The starting design was a small helical binder set against the excinuclease ATPase subunit from Campylobacter.

Target sequence: MKRILAVLLLICSFSAAKDEFYEHDIASALESKFAKKYLLKDISLQFSKQTDEELEPVKSQRRSNKYRAVEEDSFGDAVKDPRENNYKESCEYVFVKVLVDLQTAAKNAGKNSVVNIQGNFKDKLLDSKDKFQCVVGNMATAVALKANLK

Starting binder sequence: DLEKKYEEILEAAKEMDSLDDAQDLIDDRMNALFQEYEDEDFGDSELDKMQSALMDDIREYRKENQ

Folding the sequences together gives this model.
């Protein structure tokens, strides 16, 4: 009964799907298992705009449906519910993958760093040293960043 | 053609060692397509449905081939 009701309440019948915008800690993402697995070691990252120097621009965005599912035990009780912490895990996953895209662009261009990293979802800037913006929609979690190669 | 790309991505994902790695490959390939259509709203787009379908198909494949 409790298990069935919990599952049924997760099936949303509302038609007004709306993207949810969250901010999560950059430091937490950089310490995550995703950062350990994916980040390139030889390309440095510098967040927030620090210079107006004319440098090669770069941008990347990604979306994914990974790490968005409720995990349940054998009784149907939620062991892990991504909504309880504003989709932190999926947000960190996508954010790290976008950072790797920027690092890969730097490496391919013969550069050593990605600087002035800012949020850039639908060209709406987020300039922060501490937070990144993550967008959670019906089917996907997304992060968009812009930066410069140095 | 998206149907051809779907099959190509699915076949590549089948070669991966784990479900997690297969789904990472699907994400990488789909994000190349999303970049090609960067003005498309995310959520319920055809590409979002394609990504979800690929994720389900590779999960089913690995269950049937255990």
């Amino acid at each position: 009964m409790k298990r069935i009701l919990a599952v049924l309440l997760l099936i949303c019948s509302f038609s007004a799907a709306k993207d949810e915008f969250y901010e999560h800690d950059i430091a937490s993402a950089l310490e995550s298992k995703f950062a350990k697995k994916y980040l390139l070691k030889d390309i440095s990252l510098q967040f927030s705009k620090q210079t107006d120097e004319e440098l090669e621009p770069v941008k990347s965005q990604r979306r994914s449906n990974k790490y968005r599912a409720v995990e349940e035990d054998s009784f149907g009780d939620a062991v892990k519910d991504p909504r309880e912490n504003n989709y932190k895990e999926s947000c960190e996953y996508v954010f790290v993958k976008v950072l790797v895209d920027l690092q890969t662009a730097a490496k391919n261009a013969g550069k050593n760093s990605v600087v002035n990293i800012q949020g850039n979802f639908k060209d709406k800037l987020l300039d922060s040293k501490d937070k990144f913006q993550c967008v959670v929609g019906n089917m996907a979690t997304a992060v968009a960043l812009k930066a410069n190669l140095k | 053609d998206l149907e051809k790309k779907y099959e190509e991505i699915l076949e590549a994902a089948k070669e991966m060692d784990s479900l997690d790695d297969a789904q990472d490959l699907i994400d990488d390939r789909m994000n190349a397509l999303f970049q090609e259509y960067e003005d498309e709203d995310f959520g319920d787009s055809e590409l979002d449905k394609m990504q979800s379908a690929l994720m389900d198909d590779i999960r089913e494949y690995r269950k049937e081939n255990q």

All structures and outcomes described here were computed, and none comes from a binding experiment.

The binder's second helix presented an acidic face to a basic patch of the target. Binder D20, D21 and D24 formed salt bridges with target K37, D20 and D24 also reached target K66, and binder D28 paired with target R62 and K97. In the following loop, binder F42 lay against a surface that included target R63, V135 and A142. The third helix met target R63 through D48 and target M139 through D48 and K49. Each candidate was made from the current lead, initially this design, and compared with it.

## Candidate 1: F34M

F34M, in the binder's second helix, was predicted to be beneficial. Methionine rested against target R63 as phenylalanine had, while the binder's loop gained hydrogen bonds to that arginine from the D39 backbone and from S45. The slimmer, more flexible side chain may have let the loop settle around R63. This candidate became the current lead.

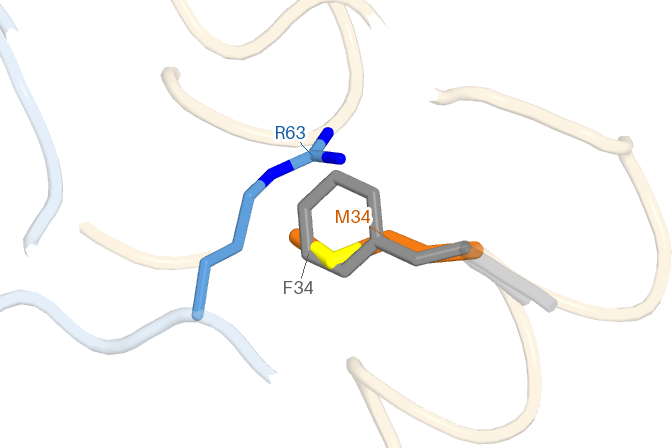
F34M beside target R63, with the old side chain in gray, the new one in orange and target residues in blue. Throughout, dashed lines are the polar contacts of just the one model drawn; only those that persist from model to model count as bonds in the text.

## Candidate 2: D44L

The loop substitution D44L was expected to hurt. The aspartate had hydrogen-bonded to target N138, whereas leucine found no lasting partner. Binder D39 also lost its hydrogen bond and salt bridge to target R63, suggesting that a polar residue at 44 helped position the loop. D44 was retained.

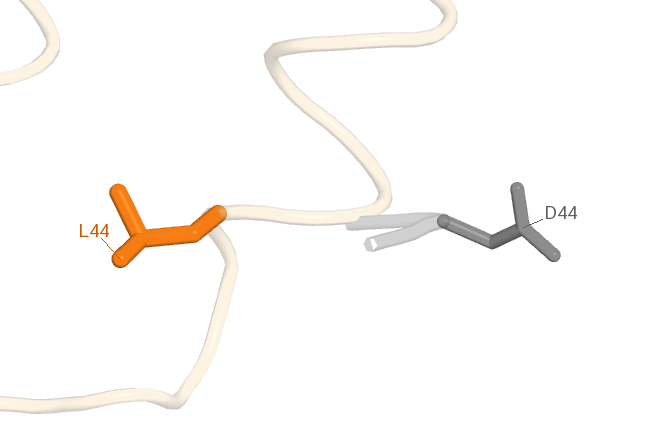
D44L, with the old binder laid onto the new pose and no target residue near enough to be drawn.

## Candidate 3: D27N

With D27N in the second helix, the candidate was expected to be a stronger binder. The aspartate had hydrogen-bonded to target S64 and Y93 and touched K66. Asparagine kept the bond to S64 and otherwise turned to target R62 and the backbone of R63. An amide can donate hydrogen bonds as well as accept them, which probably suited the edge of this strand. Nearby, binder D24 traded its bonds to target K37, Y38 and K66 for a salt bridge with K97. D27N joined F34M in the current lead.

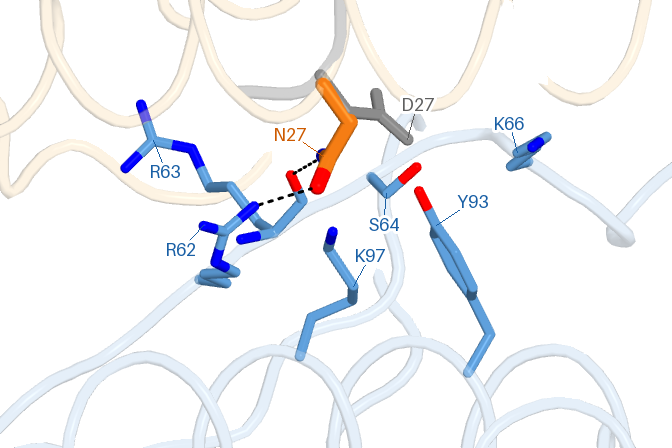
D27N among target R62, R63, S64, K66, Y93 and K97.

## Candidate 4: M34L and S52V

Combining M34L in the second helix with S52V in the third was predicted to be deleterious. Leucine still leaned on target R63, and valine made fuller contact with target N65 than serine, which had only grazed N65 and M139. Binder M55 gained contact with target N65 and K66, but binder D48 no longer nestled against R63. The cost could not be assigned to either substitution, and neither was kept.

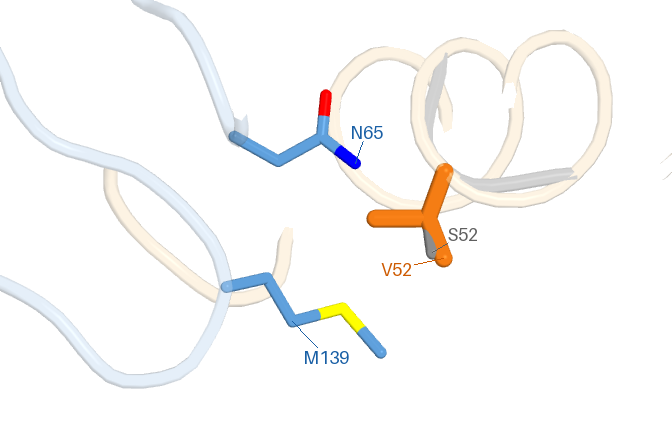
S52V near target N65 and M139, with the old binder laid onto the new pose.

## Candidate 5: D20N

D20N, early in the second helix, was expected to hurt badly. Asparagine preserved the hydrogen bonds to target K66 and Y67 but could not reproduce the aspartate's salt bridges with K37 and K66. Since the two side chains are nearly the same shape, the missing charge was the likely cause. The same exchange that had suited position 27 was thus costly between these lysines, and D20 stayed.

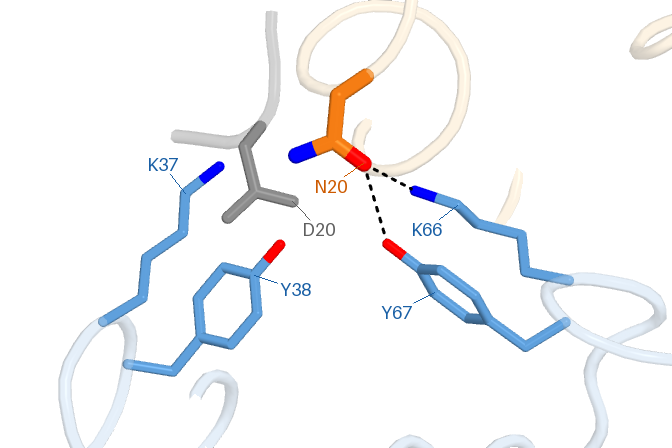
D20N with target K37, Y38, K66 and Y67.

## Candidate 6: N31W

A much weaker binder was expected from N31W, in the second helix. The asparagine had touched target R62 and hydrogen-bonded to the backbone of R63. Tryptophan bonded instead to the backbone of target Q61 and lay against R62 and D101. Binder N27 and Q51 lost their own bonds to the R63 backbone, so the bulky ring appeared to disturb the polar network along this strand. It was not carried forward.

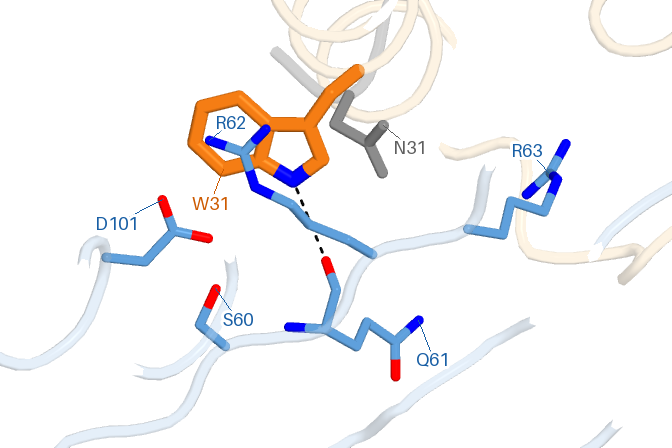
N31W alongside target S60, Q61, R62, R63 and D101.

## Candidate 7: D21Y

D21Y, on the acidic face of the second helix, was predicted to be strongly deleterious. A salt bridge with target K37 gave way to simple contact with that lysine, and the binder shifted on the target. Binder D24 lost its pairing with target K97, and binder D48 left target M139. An uncharged ring was apparently a poor replacement for the ion pair, and the lead kept D21.

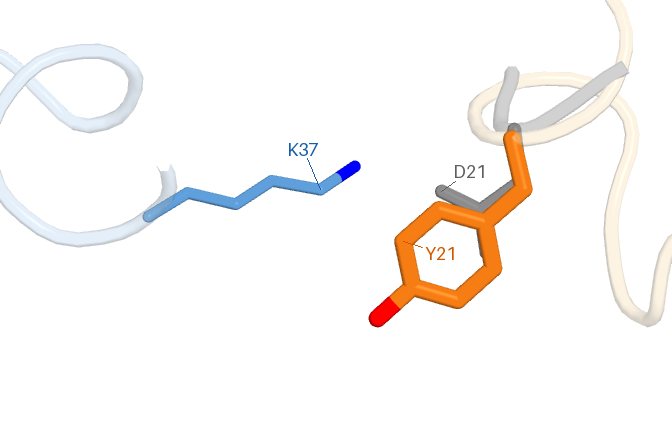
D21Y next to target K37.

## Candidate 8: D24Y

The candidate carrying D24Y was expected to be a far weaker binder. In the current lead, this second-helix aspartate touched target Y38, hydrogen-bonded to Y93 and formed a salt bridge with K97. With tyrosine, the binder could not be placed reliably, so no new contacts could be read. Lost charge and added bulk were both plausible causes, and the substitution was dropped.

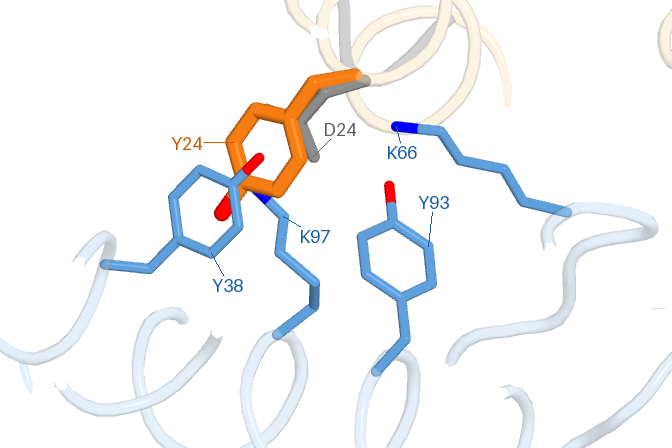
D24Y laid onto the earlier design's pose, with target Y38, K66, Y93 and K97.

## Candidate 9: D24I

D24I was also predicted to be highly deleterious, and again the binder's placement was uncertain. Isoleucine is smaller than tyrosine but can make neither the aspartate's hydrogen bond to target Y93 nor its salt bridge with K97. Together, these candidates suggested that this site, lined with lysines and tyrosines, needed a compact acidic group. D24 remained.

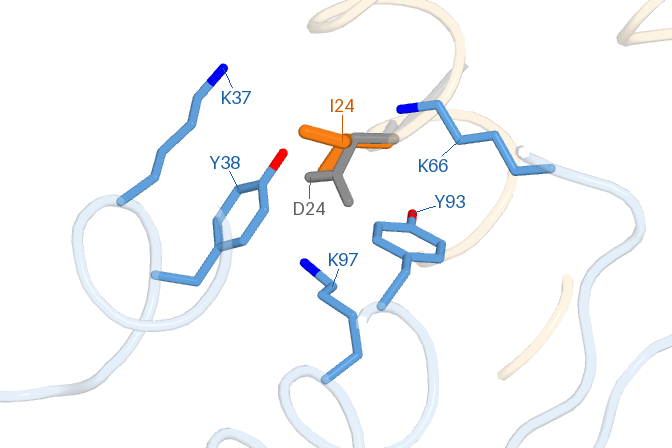
D24I laid onto the earlier design's pose, amid target K37, Y38, K66, Y93 and K97.

## Candidate 10: D24Y and G43V

Pairing D24Y with the loop substitution G43V was expected to hurt severely. Binder G43 had only brushed target N138 and M139, and no dependable arrangement emerged to show what valine did there. D24Y alone had already had a similar effect, so this revealed only that G43V did not rescue it. Both were set aside.

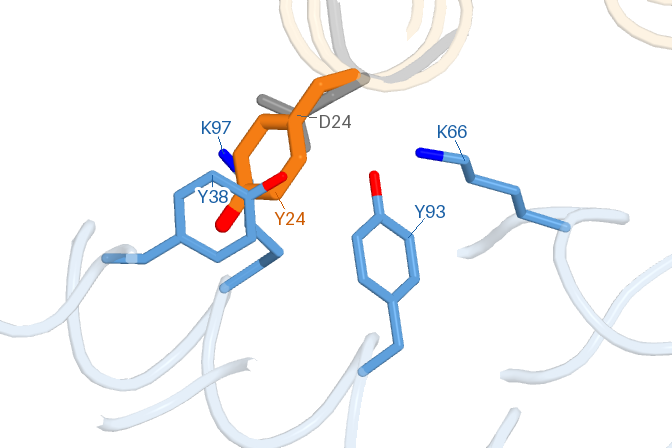
D24Y from the double substitution, laid onto the earlier design's pose with target Y38, K66, Y93 and K97.

## Candidate 11: N31D

N31D was predicted to be deleterious by a wide margin. Aspartate gained a salt bridge with target R62, but gave up asparagine's hydrogen bond to the R63 backbone and brought a negative charge close to target D101. As with tryptophan at this position, binder Q51 also lost its bond to that backbone. Repulsion and the disturbed hydrogen bonds probably outweighed the new ion pair. The lead kept N31.

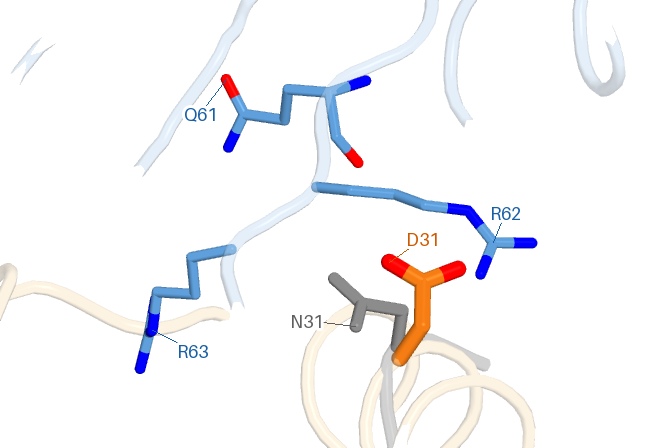
N31D facing target Q61, R62 and R63.

## Candidate 12: Q23P and K49E

Q23P and K49E together were expected to give a much weaker binder. Binder Q23 had rested against target K66 and binder K49 against target M139, but the new complex was too uncertain to interpret. Proline may have distorted the second helix, although the charge reversal in the third could also have contributed. Neither was adopted.

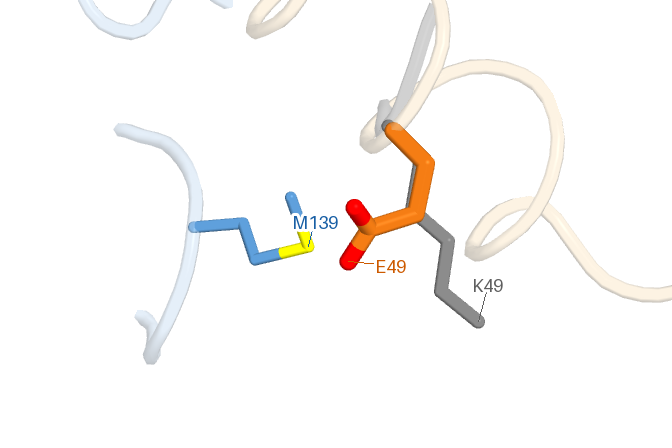
K49E laid onto the earlier design's pose, near target M139.

## Candidate 13: K49I

K49I, in the third helix, was expected to hurt. Isoleucine lay against target M139 just as lysine had, so the contacts did not explain the result. A more hydrophobic side chain beside the methionine brought no predicted advantage, and K49 stayed.

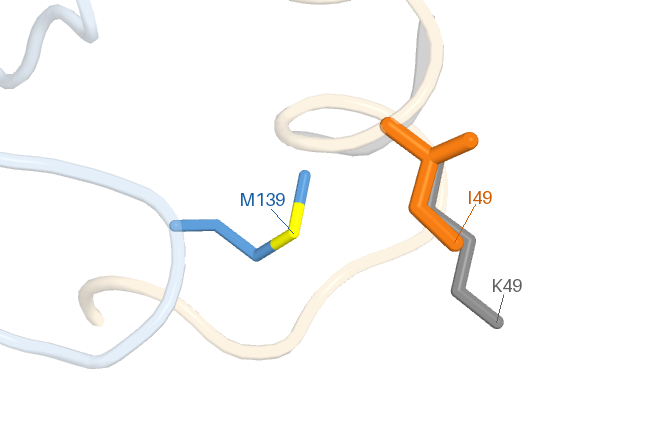
K49I beside target M139.

## Candidate 14: S52D

For S52D, the prediction was a weaker binder. Where serine had made only glancing contact, aspartate hydrogen-bonded to target N65 and pressed against M139, and binder M55 gained contact with target K66. These gains left the outcome unexplained, and the current lead was unchanged.

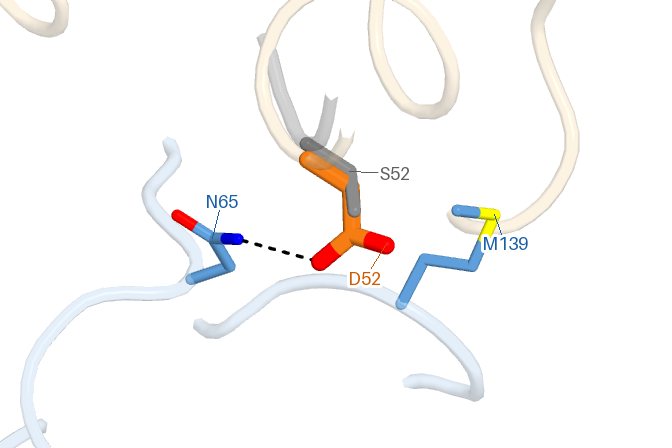
S52D with target N65 and M139.

## Candidate 15: F42Y

The loop substitution F42Y was predicted to be neutral. Tyrosine kept the ring's contacts with target R63, F121, V135 and A142 and hydrogen-bonded to D19, but lost touch with V136, G137 and A140. The polar gain may have roughly balanced the looser fit. F42 remained in the lead.

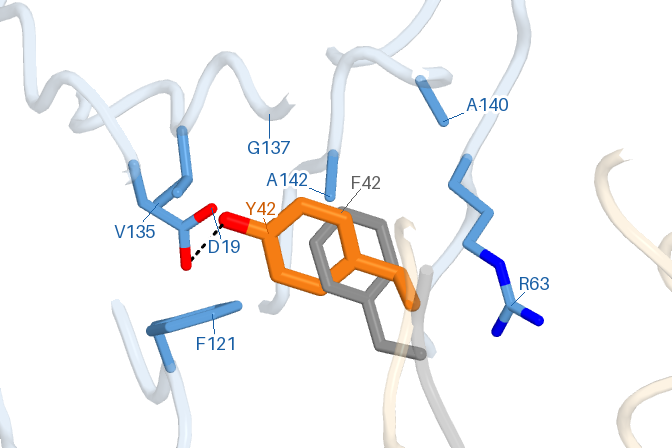
F42Y among target D19, R63, F121, V135, G137, A140 and A142.

## Candidate 16: Q51E and S52K

Q51E and S52K, neighbors in the third helix, were together expected to help. Glutamine had hydrogen-bonded to the backbone of target R63, whereas glutamate bonded to the backbone of N65 and lay along S64 and N65. Lysine reached across to target N65 and M139, which serine had scarcely met. Binder D24 also recovered its bonds to target K37, Y38 and K66 while releasing K97. The longer reach at 52 and the new backbone bond may both have contributed, but their effects could not be separated. Both substitutions entered the current lead.

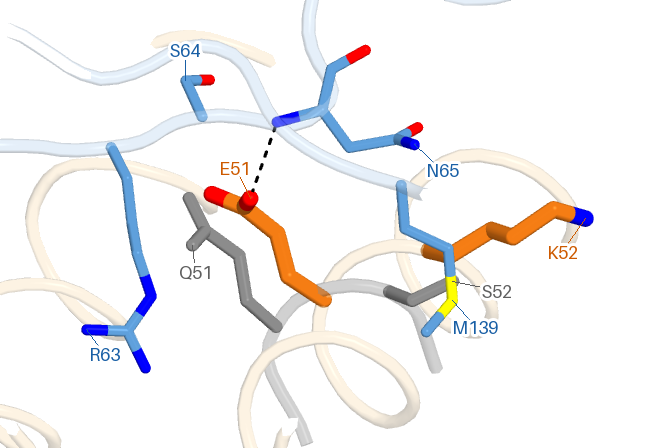
Q51E and S52K with target R63, S64, N65 and M139.

## Candidate 17: E51A

E51A was predicted to be deleterious. Alanine kept none of glutamate's contacts with target S64 and N65. Binder K52 also slipped away from N65, and binder D24 again exchanged target K37 and K66 for K97. This suggested that a long polar side chain at 51 helped seat the helix, though it did not show that glutamate was superior to the original glutamine. E51 was retained.

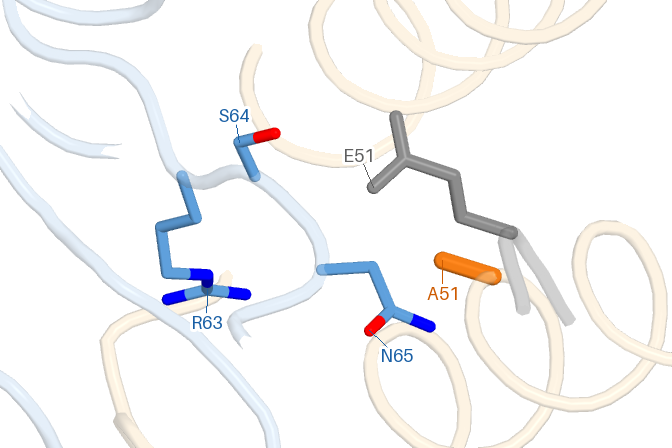
E51A near target R63, S64 and N65.

## The final design

Candidate 16, carrying D27N, F34M, Q51E and S52K, was the best design overall. It was expected to be a much stronger binder than the starting design, and its interface was predicted with confidence.

Final binder sequence: DLEKKYEEILEAAKEMDSLDDAQDLINDRMNALMQEYEDEDFGDSELDKMEKALMDDIREYRKENQ

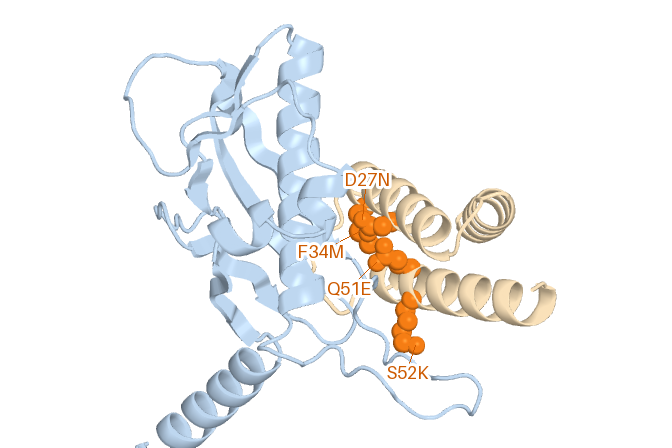
The final complex, with the target in pale blue, the binder in pale orange and side chains that differ from the start as orange spheres.

## What the target wanted from a binder

The predictions favored aspartates at binder positions 20, 21 and 24, facing target K37 and K66. Every replacement tried there was very costly. Binder D28 paired with target R62 and K97, but was never varied. Along the target strand from R62 to S64, the preference changed to neutral amides, with asparagine favored over aspartate at both 27 and 31.

Around target R63, the predictions favored methionine at binder position 34, supported by contacts from D39, S45 and D48. The loop accepted phenylalanine or tyrosine at 42 and preferred aspartate to leucine at 44. Near target N65 and M139, long charged side chains fared best, with lysine at 49 and the combination of glutamate at 51 and lysine at 52.

The predictions argued against neutralizing the acidic cluster, placing bulk or negative charge at 31 near target D101, and shortening 51 to alanine. Proline within the second helix was also suspect, though never tried alone. Added contacts were no guarantee of better predicted binding, particularly when they displaced existing salt bridges or backbone hydrogen bonds.